Researcher: The target is a peptidoglycan-binding domain-containing protein from Streptomyces: MKTIRLPRVKAAVVTAGLAATLLGGTVVNAPTASAATPTCSKFKKVANGTNSYAWVPASSAGSTACQLTTGNSSTAVSTLQFTLNKCYGPERGNSGWNLGIDITVDGEFGSQTKSALKKVQQALKDSGYYDGAVDGIYGPKTSRAMHHRQYYQSNNRFDSCFRVLA

The starting design is an 85-residue minibinder: MSIEEIEKLKKELIELAREEGKDEEVEFIESIDIEKLRSKYKNRDERYAITERFVEKFGDDAESFKVVKAFLKLMAEIDKLFRKQ

Folding the sequences together gives this model.
């Protein structure tokens, strides 16, 4: 943190690009058709409390109703991998679960990510939070059931884990 | 991967970012002092914070994805090295 600060990084400049109102619609490209679930390709900040938000995988259109599976490569994948380690590993946040998950965060959805996700899906199912398949595919049901990493602006840290889309 | 190999990987990443015309990414990557990350006991959250700031600033630009992907690999190798200590 001390030696990696970039004084010219301006989050406020990105705010104009975050005018989510320009992205419109509440549901992306889904007028009840059985269209395929879009691939998650980035992350979205989902507000959860006054000075906090969660980082959640999202499609290019900003929908959290998106999918990640084996072979996907993106910042959405790295967001998921961070969540798996932080919320379901030994260094879990205040409200996370220790399932022993400690995988590589490289933005590549491979066998480590699939195995970790299966463990999470099973634990969520056992707890009554998830009723889908234990298949290692990150889809909308898994996204809604999972804890996601919670960022607190007051300390610039991801300190907690919440099921923010439940 | 050794610390020396990771420093070489960092140089290769900087060269990639320059070739792609990503001057702000170059500056960010150049500011990373790998040895100072080593000097902090159990400093995984700091390493994650570095990666998260890079992805937050640059990860929403499709033209930057090649550089962002390579950056994720650099930080993953740093994490692997220091996780075993």
């Amino acid at each position: 943190m001390k030696t990696i600060r970039l004084p010219r990084v301006k989050a406020a400049v990105v705010t104009a690009g975050l005018a989510a109102t320009l992205l419109g619609g509440t549901v992306v490209n889904a007028p009840t058709a059985s269209a395929a679930t879009p691939t998650c390709s980035k992350f979205k900040k989902v507000a959860n409390g006054t000075n906090s938000y969660a980082w959640v995988p999202a499609s290019s259109a900003g929908s959290t109703a998106c999918q990640l599976t084996t072979g996907n490569s993106s910042t959405a994948v790295s967001t998921l991998q961070f969540t798996l380690n932080k919320c379901y590993g030994p260094e879990r946040g205040n409200s996370g679960w220790n399932l022993g998950i400690d995988i590589t965060v490289d933005g590549e959805f491979g066998s480590q990510t699939k195995s970790a996700l299966k463990k999470v899906q099973q634990a969520l199912k056992d707890s009554g939070y998830y009723d889908g398949a234990v298949d290692g595919i990150y889809g909308p049901k898994t996204s809604r059931a999972m804890h996601h990493r919670q960022y607190y602006q007051s300390n610039n840290r991801f300190d907690s884990c919440f099921r923010v889309l439940a | 991967m050794s610390i020396e190999e990771i420093e070489k990987l960092k140089k290769e990443l900087i060269e990639l970012a320059r070739e792609e015309g990503k001057d702000e990414e170059v500056e960010f990557i150049e500011s990373i002092d790998i040895e100072k990350l080593r000097s902090k006991y159990k400093n995984r959250d700091e390493r994650y914070a570095i990666t998260e700031r890079f992805v937050e600033k640059f990860g929403d630009d499709a033209e930057s994805f090649k550089v962002v992907k390579a950056f994720l690999k650099l930080m993953a190798e740093i994490d692997k090295l220091f996780r075993k200590q």

Where do they meet?

Modeller: Mainly where the binder's fourth and fifth helices cross the target. The target offers aromatic surface at F43, W55 and F82, a polar stretch from S73 to S78, and a loop from D102 to E108 that carries acidic side chains. All structures and outcomes here are computed predictions about the interface, not measurements.

Researcher: What is the net effect of I to R at position 50 and K to H at position 80?

Modeller: A predicted loss in binding, so the starting design remains the parent, the design each trial builds on. Position 50, in helix 4, makes no steady target contact either way. In helix 5, H80 loses the lysine's faint touch on target T104. These contacts do little to explain the loss.

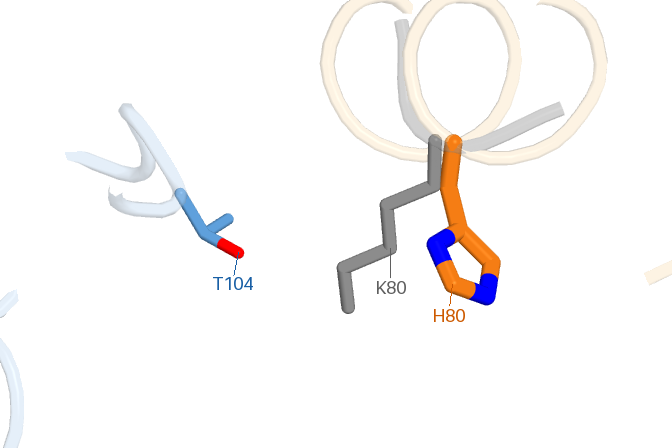
K to H at position 80 near target T104, with the old side chain gray, the new one orange and target residues blue. Each close-up shows one of several predicted models, with close polar atoms joined by dashes; some don't hold up in repeat predictions, and the text doesn't count them.

Researcher: How do N to G at position 43, D to Q at 60 and L to F at 72 compare with the parent?

Modeller: They probably outperform it, and all are carried forward. Loop residue 60 trades a salt bridge with target K42 for packing against F43 and a hydrogen bond to its backbone. In helix 5, the larger F72 keeps target S78 and D106 and also reaches V105. Position 43 has no steady contact. The added packing may help, but the pose also shifts, and no single change can take the credit.

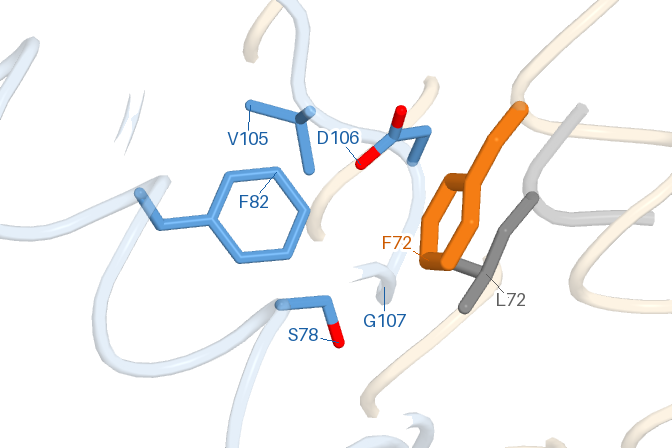
L to F at position 72, with target S78, F82, V105 and D106.

Researcher: Is it worth making D to R at position 45, E to I at 52 and F to Y at 65?

Modeller: Probably not; binding is predicted to fall sharply. In helix 4, I52 rests against target W55 and Y151 but cannot keep glutamate's salt bridge to R149 or hydrogen bond to Y151. That loss may outweigh the hydrogen bonds that Y65, in helix 5, adds to target S73 and the S74 backbone. Loop residue R45 finds no lasting partner.

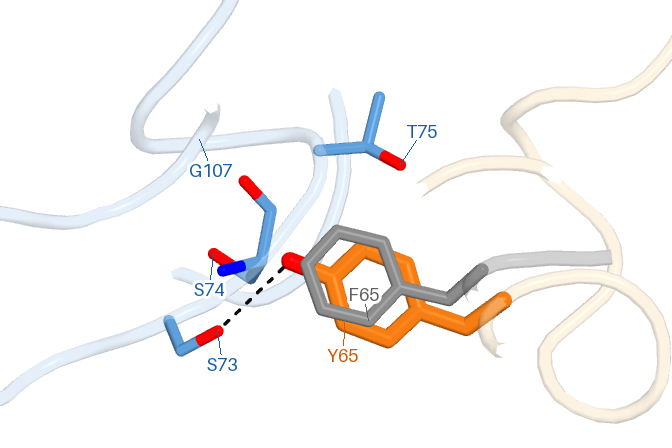
F to Y at position 65, with target S73, S74, T75 and G107.

Researcher: What comes of E to Q at position 52 with E to R at 56?

Modeller: No net effect is predicted, so the parent stays. Q52 still lies against target F82 and hydrogen bonds to R149, suggesting that a neutral polar group can stand in for the charge. Further along helix 4, residue 56 contacts target W55 whichever charge it carries.

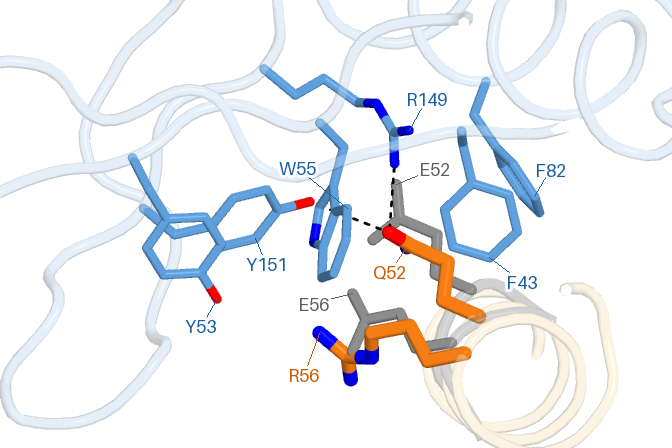
E to Q at position 52 and E to R at 56, with target W55, F82, R149 and Y151.

Researcher: Evaluate Y to K at position 48, Q to Y at 60 and F to H at 72.

Modeller: This variant probably underperforms the parent by a wide margin. Its placement on the target is too uncertain to read new contacts. It removes helix 4's Y48 ring from target F82 and N85, replaces the amide bonded to target F43, and makes position 72 more polar. Any of these could matter.

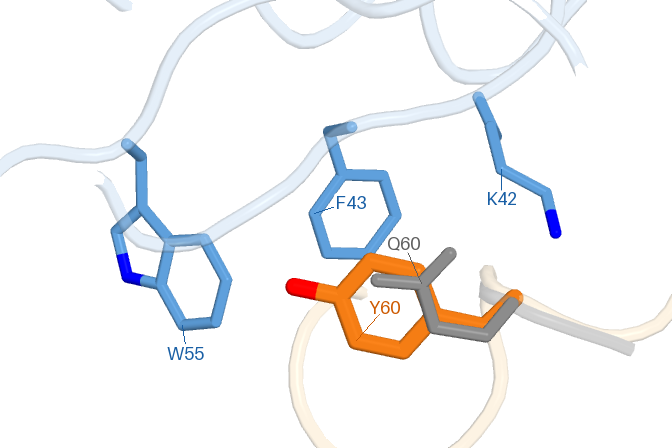
Q to Y at position 60, laid onto the parent's pose, with target K42, F43 and W55.

Researcher: Would Y to T at position 48, F to L at 65 and F to N at 72 be worthwhile?

Modeller: Probably not; a large drop in binding is expected. T48 keeps target F82 but loses N85. L65 only grazes target T75, where phenylalanine covered S73 through T75, and N72 retains only target D106. Replacing these rings with smaller groups plausibly leaves too much surface uncovered.

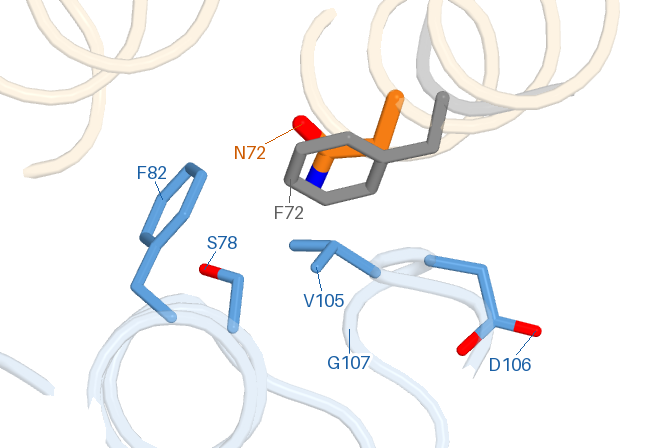
F to N at position 72, with target S78, V105 and D106.

Researcher: What is the net result of D to N at position 45, E to R at 56 and R to G at 83?

Modeller: Predicted binding is about level, and the parent stays. N45 removes a negative charge near target E91, while R56 adds packing with target F43 and a hydrogen bond to T79. Near the end of helix 5, G83 gives up the salt bridge to target D102. Gains and losses may cancel.

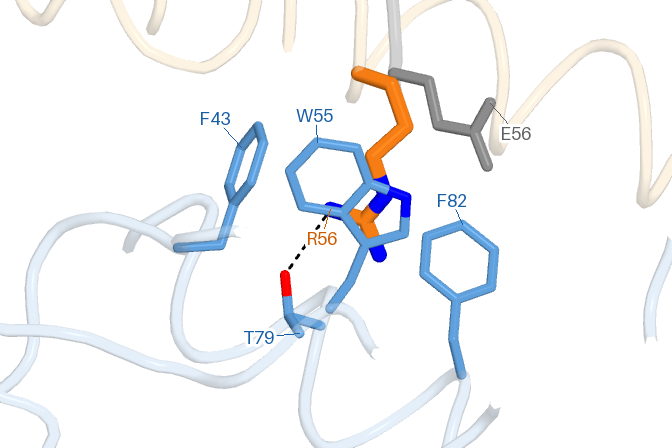
E to R at position 56, with target F43, W55, T79 and F82.

Researcher: How do D to G at position 45 and T to S at 51 measure up?

Modeller: They probably beat the parent, and both are kept. D45 placed its negative charge beside target E91, whereas G45 hydrogen bonds to E91 through its backbone. In helix 4, S51 meets target F82 as threonine did. Exchanging repulsion for a bond is a plausible reason, although the changes come together and binder R44 loses its salt bridge to that glutamate.

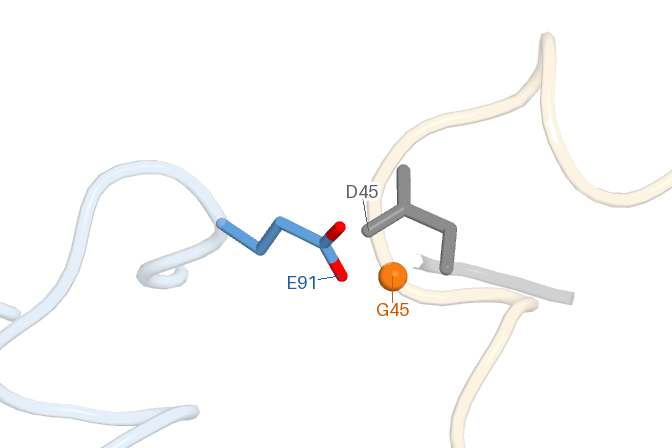
D to G at position 45, with target E91.

Researcher: Consider F to M at position 65, F to Y at 72 and R to V at 83. Worth it?

Modeller: Probably not; modelled binding falls steeply. M65 holds target T75 but lets go of S73 and S74, and V83 cannot pair with target D102. Y72 gains a hydrogen bond to target S78 and contact with G107, but leaves F82. The pose moves too, making the cause hard to assign.

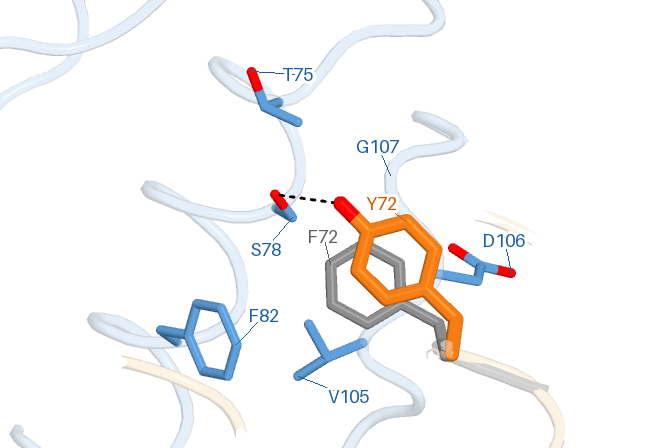
F to Y at position 72, with target S78, F82, V105, D106 and G107.

Researcher: What is the overall effect of Q to W at position 60 and F to H at 65?

Modeller: A large predicted loss in binding. No reliable arrangement of the complex emerges, so the new contacts are unknown. Tryptophan may fit poorly where glutamine bonded to the backbone of target F43, and histidine may be too polar to replace phenylalanine over target S73 to T75.

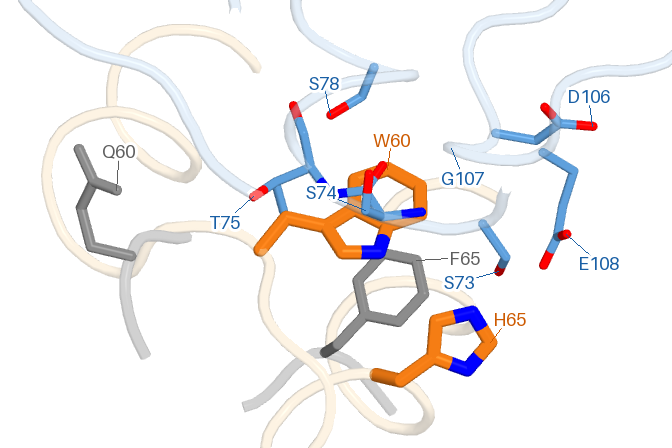
Q to W at position 60 and F to H at 65, laid onto the parent's pose, with target S73, S74 and T75.

Researcher: Assess V to I at position 68, A to I at 76 and I to V at 78.

Modeller: This variant probably outperforms the parent and takes its place. All the changes lie in helix 5. I68 settles against target T75, which valine only brushed, and I76 reaches target T104, where alanine made no steady contact. Position 78 stays off the interface. The longer side chains may fill gaps, since threonine offers a methyl group for nonpolar packing.

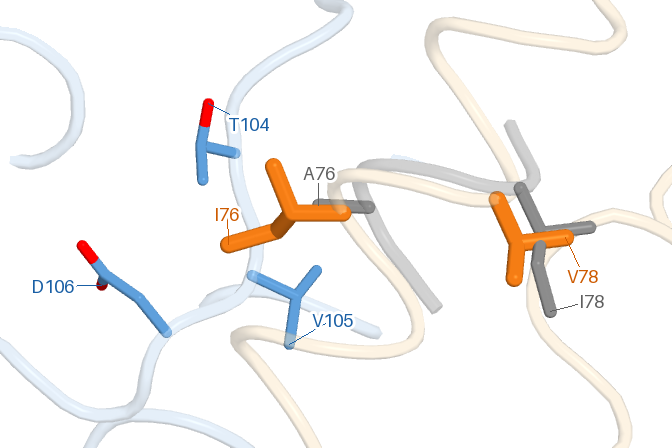
A to I at position 76 and I to V at 78, with target T104, V105 and D106.

Researcher: Are R to A at position 44, S to Y at 51 and E to Y at 52 worth making?

Modeller: Probably not; much weaker binding is predicted. Both tyrosines meet target F43, and Y52 also meets W55, but glutamate's links to target K86, R149 and Y151 disappear. A44 loses only a light touch on target E91. The binder shifts, perhaps to accommodate the rings, and its Y48 parts from target N85.

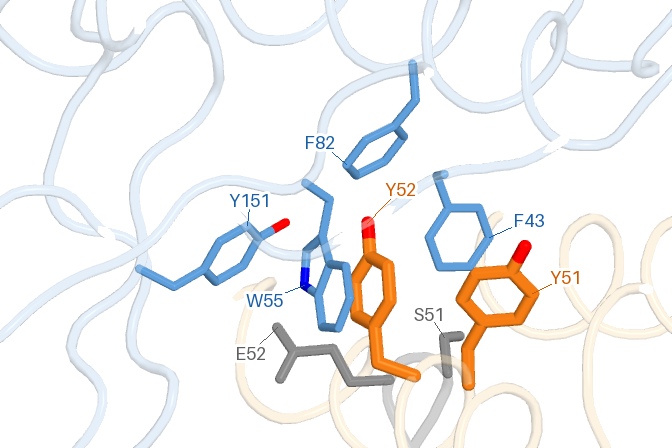
S to Y at position 51 and E to Y at 52, with the old binder laid onto the new pose beside target F43, W55, F82 and Y151.

Researcher: What do R to N at position 47, E to D at 52 and Q to R at 60 do on balance?

Modeller: They bring a large loss in computed binding. N47, in helix 4, drops a salt bridge to target D102, though binder R44 picks one up. The shorter D52 keeps target R149 and Y151 but loses K86. R60 lies against target F43 and W55 without glutamine's backbone hydrogen bond, and binder Y48 comes off target F82. These losses may add up.

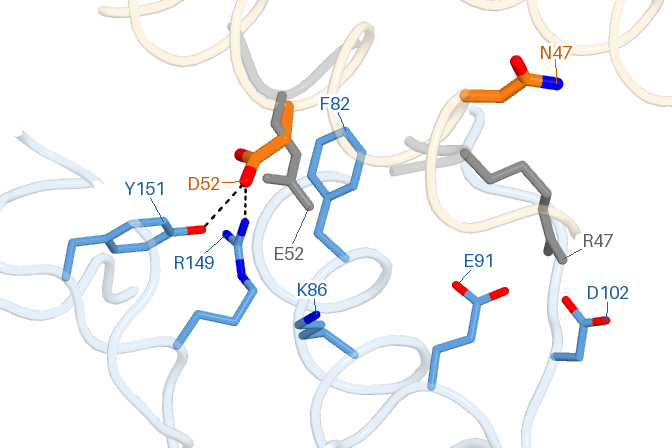
R to N at position 47 and E to D at 52, with target K86, D102, R149 and Y151.

Researcher: Compare F to L at position 65, K to M at 69 and R to N at 83 with the parent.

Modeller: They probably underperform it. L65 keeps only target S74 from a patch that included S73, T75 and G107. In helix 5, M69 replaces a salt bridge to target E108 with packing against G107 and E108, and N83 loses target D102. Reduced coverage and lost charge pairing could both contribute.

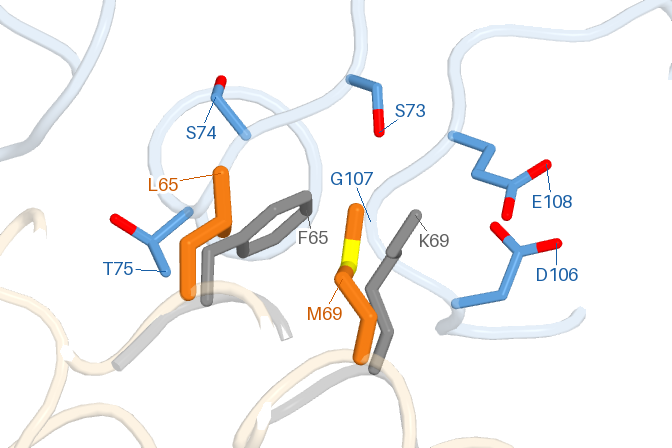
F to L at position 65 and K to M at 69, with target S73, S74, T75, G107 and E108.

Researcher: Would Y to Q at position 48, E to D at 52 and E to Q at 56 pay off?

Modeller: Not for binding; little difference is expected, and the parent stays. Q48 preserves contact with target F82 and the hydrogen bond to N85. D52 still pairs with target R149, while Q56 adds hydrogen bonds to target W55 and Y151. Aspartate at 52 is therefore tolerated, at least in this company.

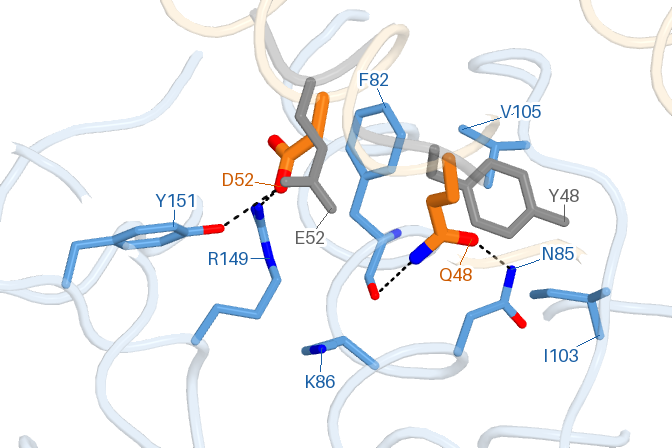
Y to Q at position 48 and E to D at 52, with target F82, N85, K86, R149 and Y151.

Researcher: What is the net effect of Y to F at position 48, F to Q at 65 and I to F at 76?

Modeller: A large predicted loss in binding. F48 keeps its packing but, lacking the hydroxyl, loses hydrogen bonds to target N85 and D102. Q65 scarcely reaches target T75, while F76 still contacts target T104. The contacts point toward positions 48 and 65 without separating them.

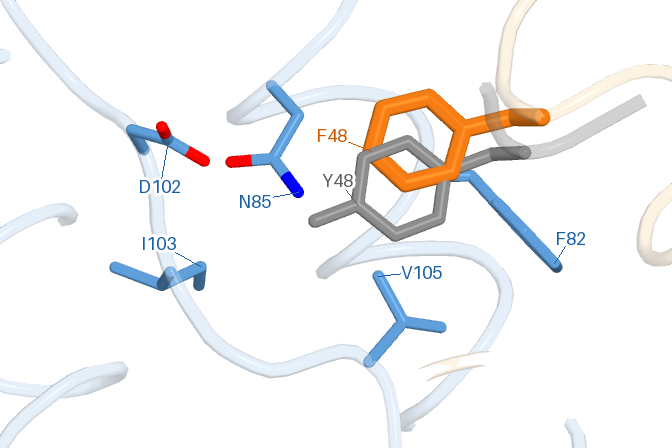
Y to F at position 48, with target F82, N85, D102 and V105.

Researcher: How do G to H at position 43, E to I at 56 and G to S at 59 fare?

Modeller: They probably fall short of the parent. H43 loses a marginal contact with target E91, and I56 still leans on target W55. Loop residue S59 touches target F43 and T75 but loses glycine's backbone hydrogen bond to T75. The loops may prefer shapes that glycine adopts more easily.

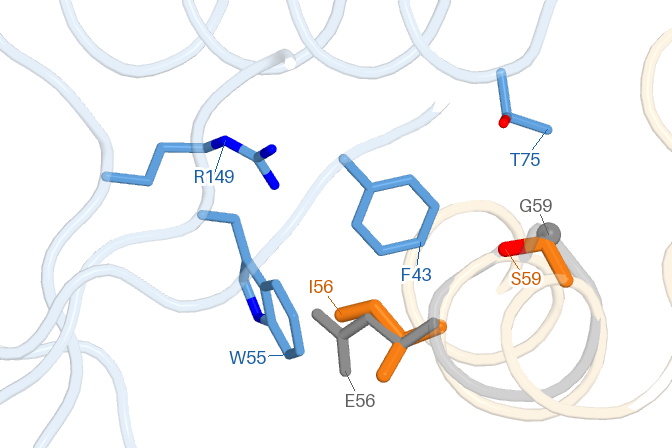
E to I at position 56 and G to S at 59, with target F43, W55 and T75.

Researcher: Is there value in V to L at position 55, Q to N at 60 and F to L at 72?

Modeller: Not for binding, which is predicted to stay about the same. In helix 4, L55 keeps target F82 and trades F43 and T75 for W55. N60 preserves the hydrogen bond to the backbone of target F43. L72 keeps target D106 and trades S78 and V105 for F82. The packing seems to be redistributed at little cost.

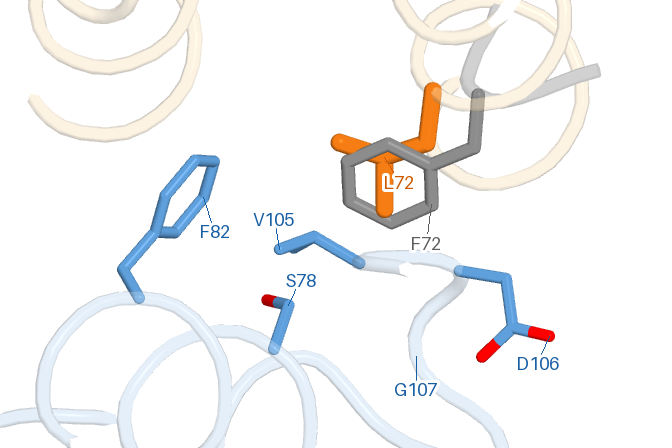
F to L at position 72, with target S78, F82, V105 and D106.

Researcher: Which design comes out best overall?

Modeller: The current parent, with far better predicted binding than the start and a confidently modelled interface. It carries G43, G45, S51, Q60, I68, F72, I76 and V78: MSIEEIEKLKKELIELAREEGKDEEVEFIESIDIEKLRSKYKGRGERYAISERFVEKFGQDAESFKVIKAFFKLMIEVDKLFRKQ

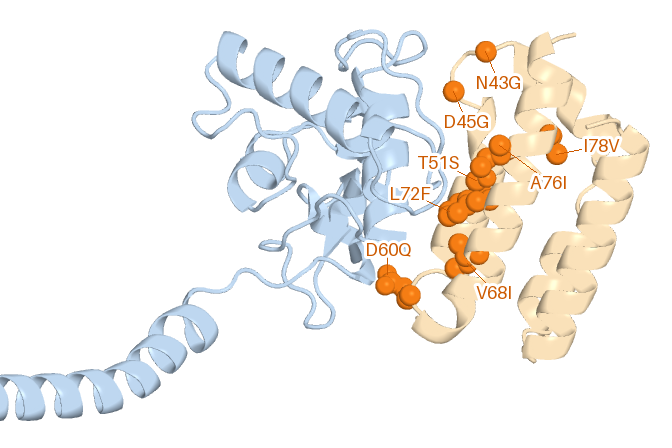
The final complex, with the target pale blue, the binder pale orange and side chains that differ from the start as orange spheres.

Researcher: What does this target want from a binder?

Modeller: Since the changes come in groups, each preference is an inference. On helix 5, the predictions favor nonpolar coverage: F65 over target S73 to T75, isoleucines at 68 and 76 against target T75 and T104, and phenylalanine or leucine at 72 beside target D106. Every variant that replaces F65 or makes 72 more polar fares worse.

On helix 4, they favor packing around target F82 combined with polar bonds. That means tyrosine or glutamine at 48 for target N85, and glutamate, or in some settings glutamine or aspartate, at 52 for target R149. Position 51 suits a small residue and 55 an aliphatic one, while 56 accepts either charge.

In the loops, they favor glycine at 45 and 59, and an amide at 60 to bond with the backbone of target F43. They disfavor an acid beside target E91, isoleucine or tyrosine at binder position 52, and bulky side chains at 60.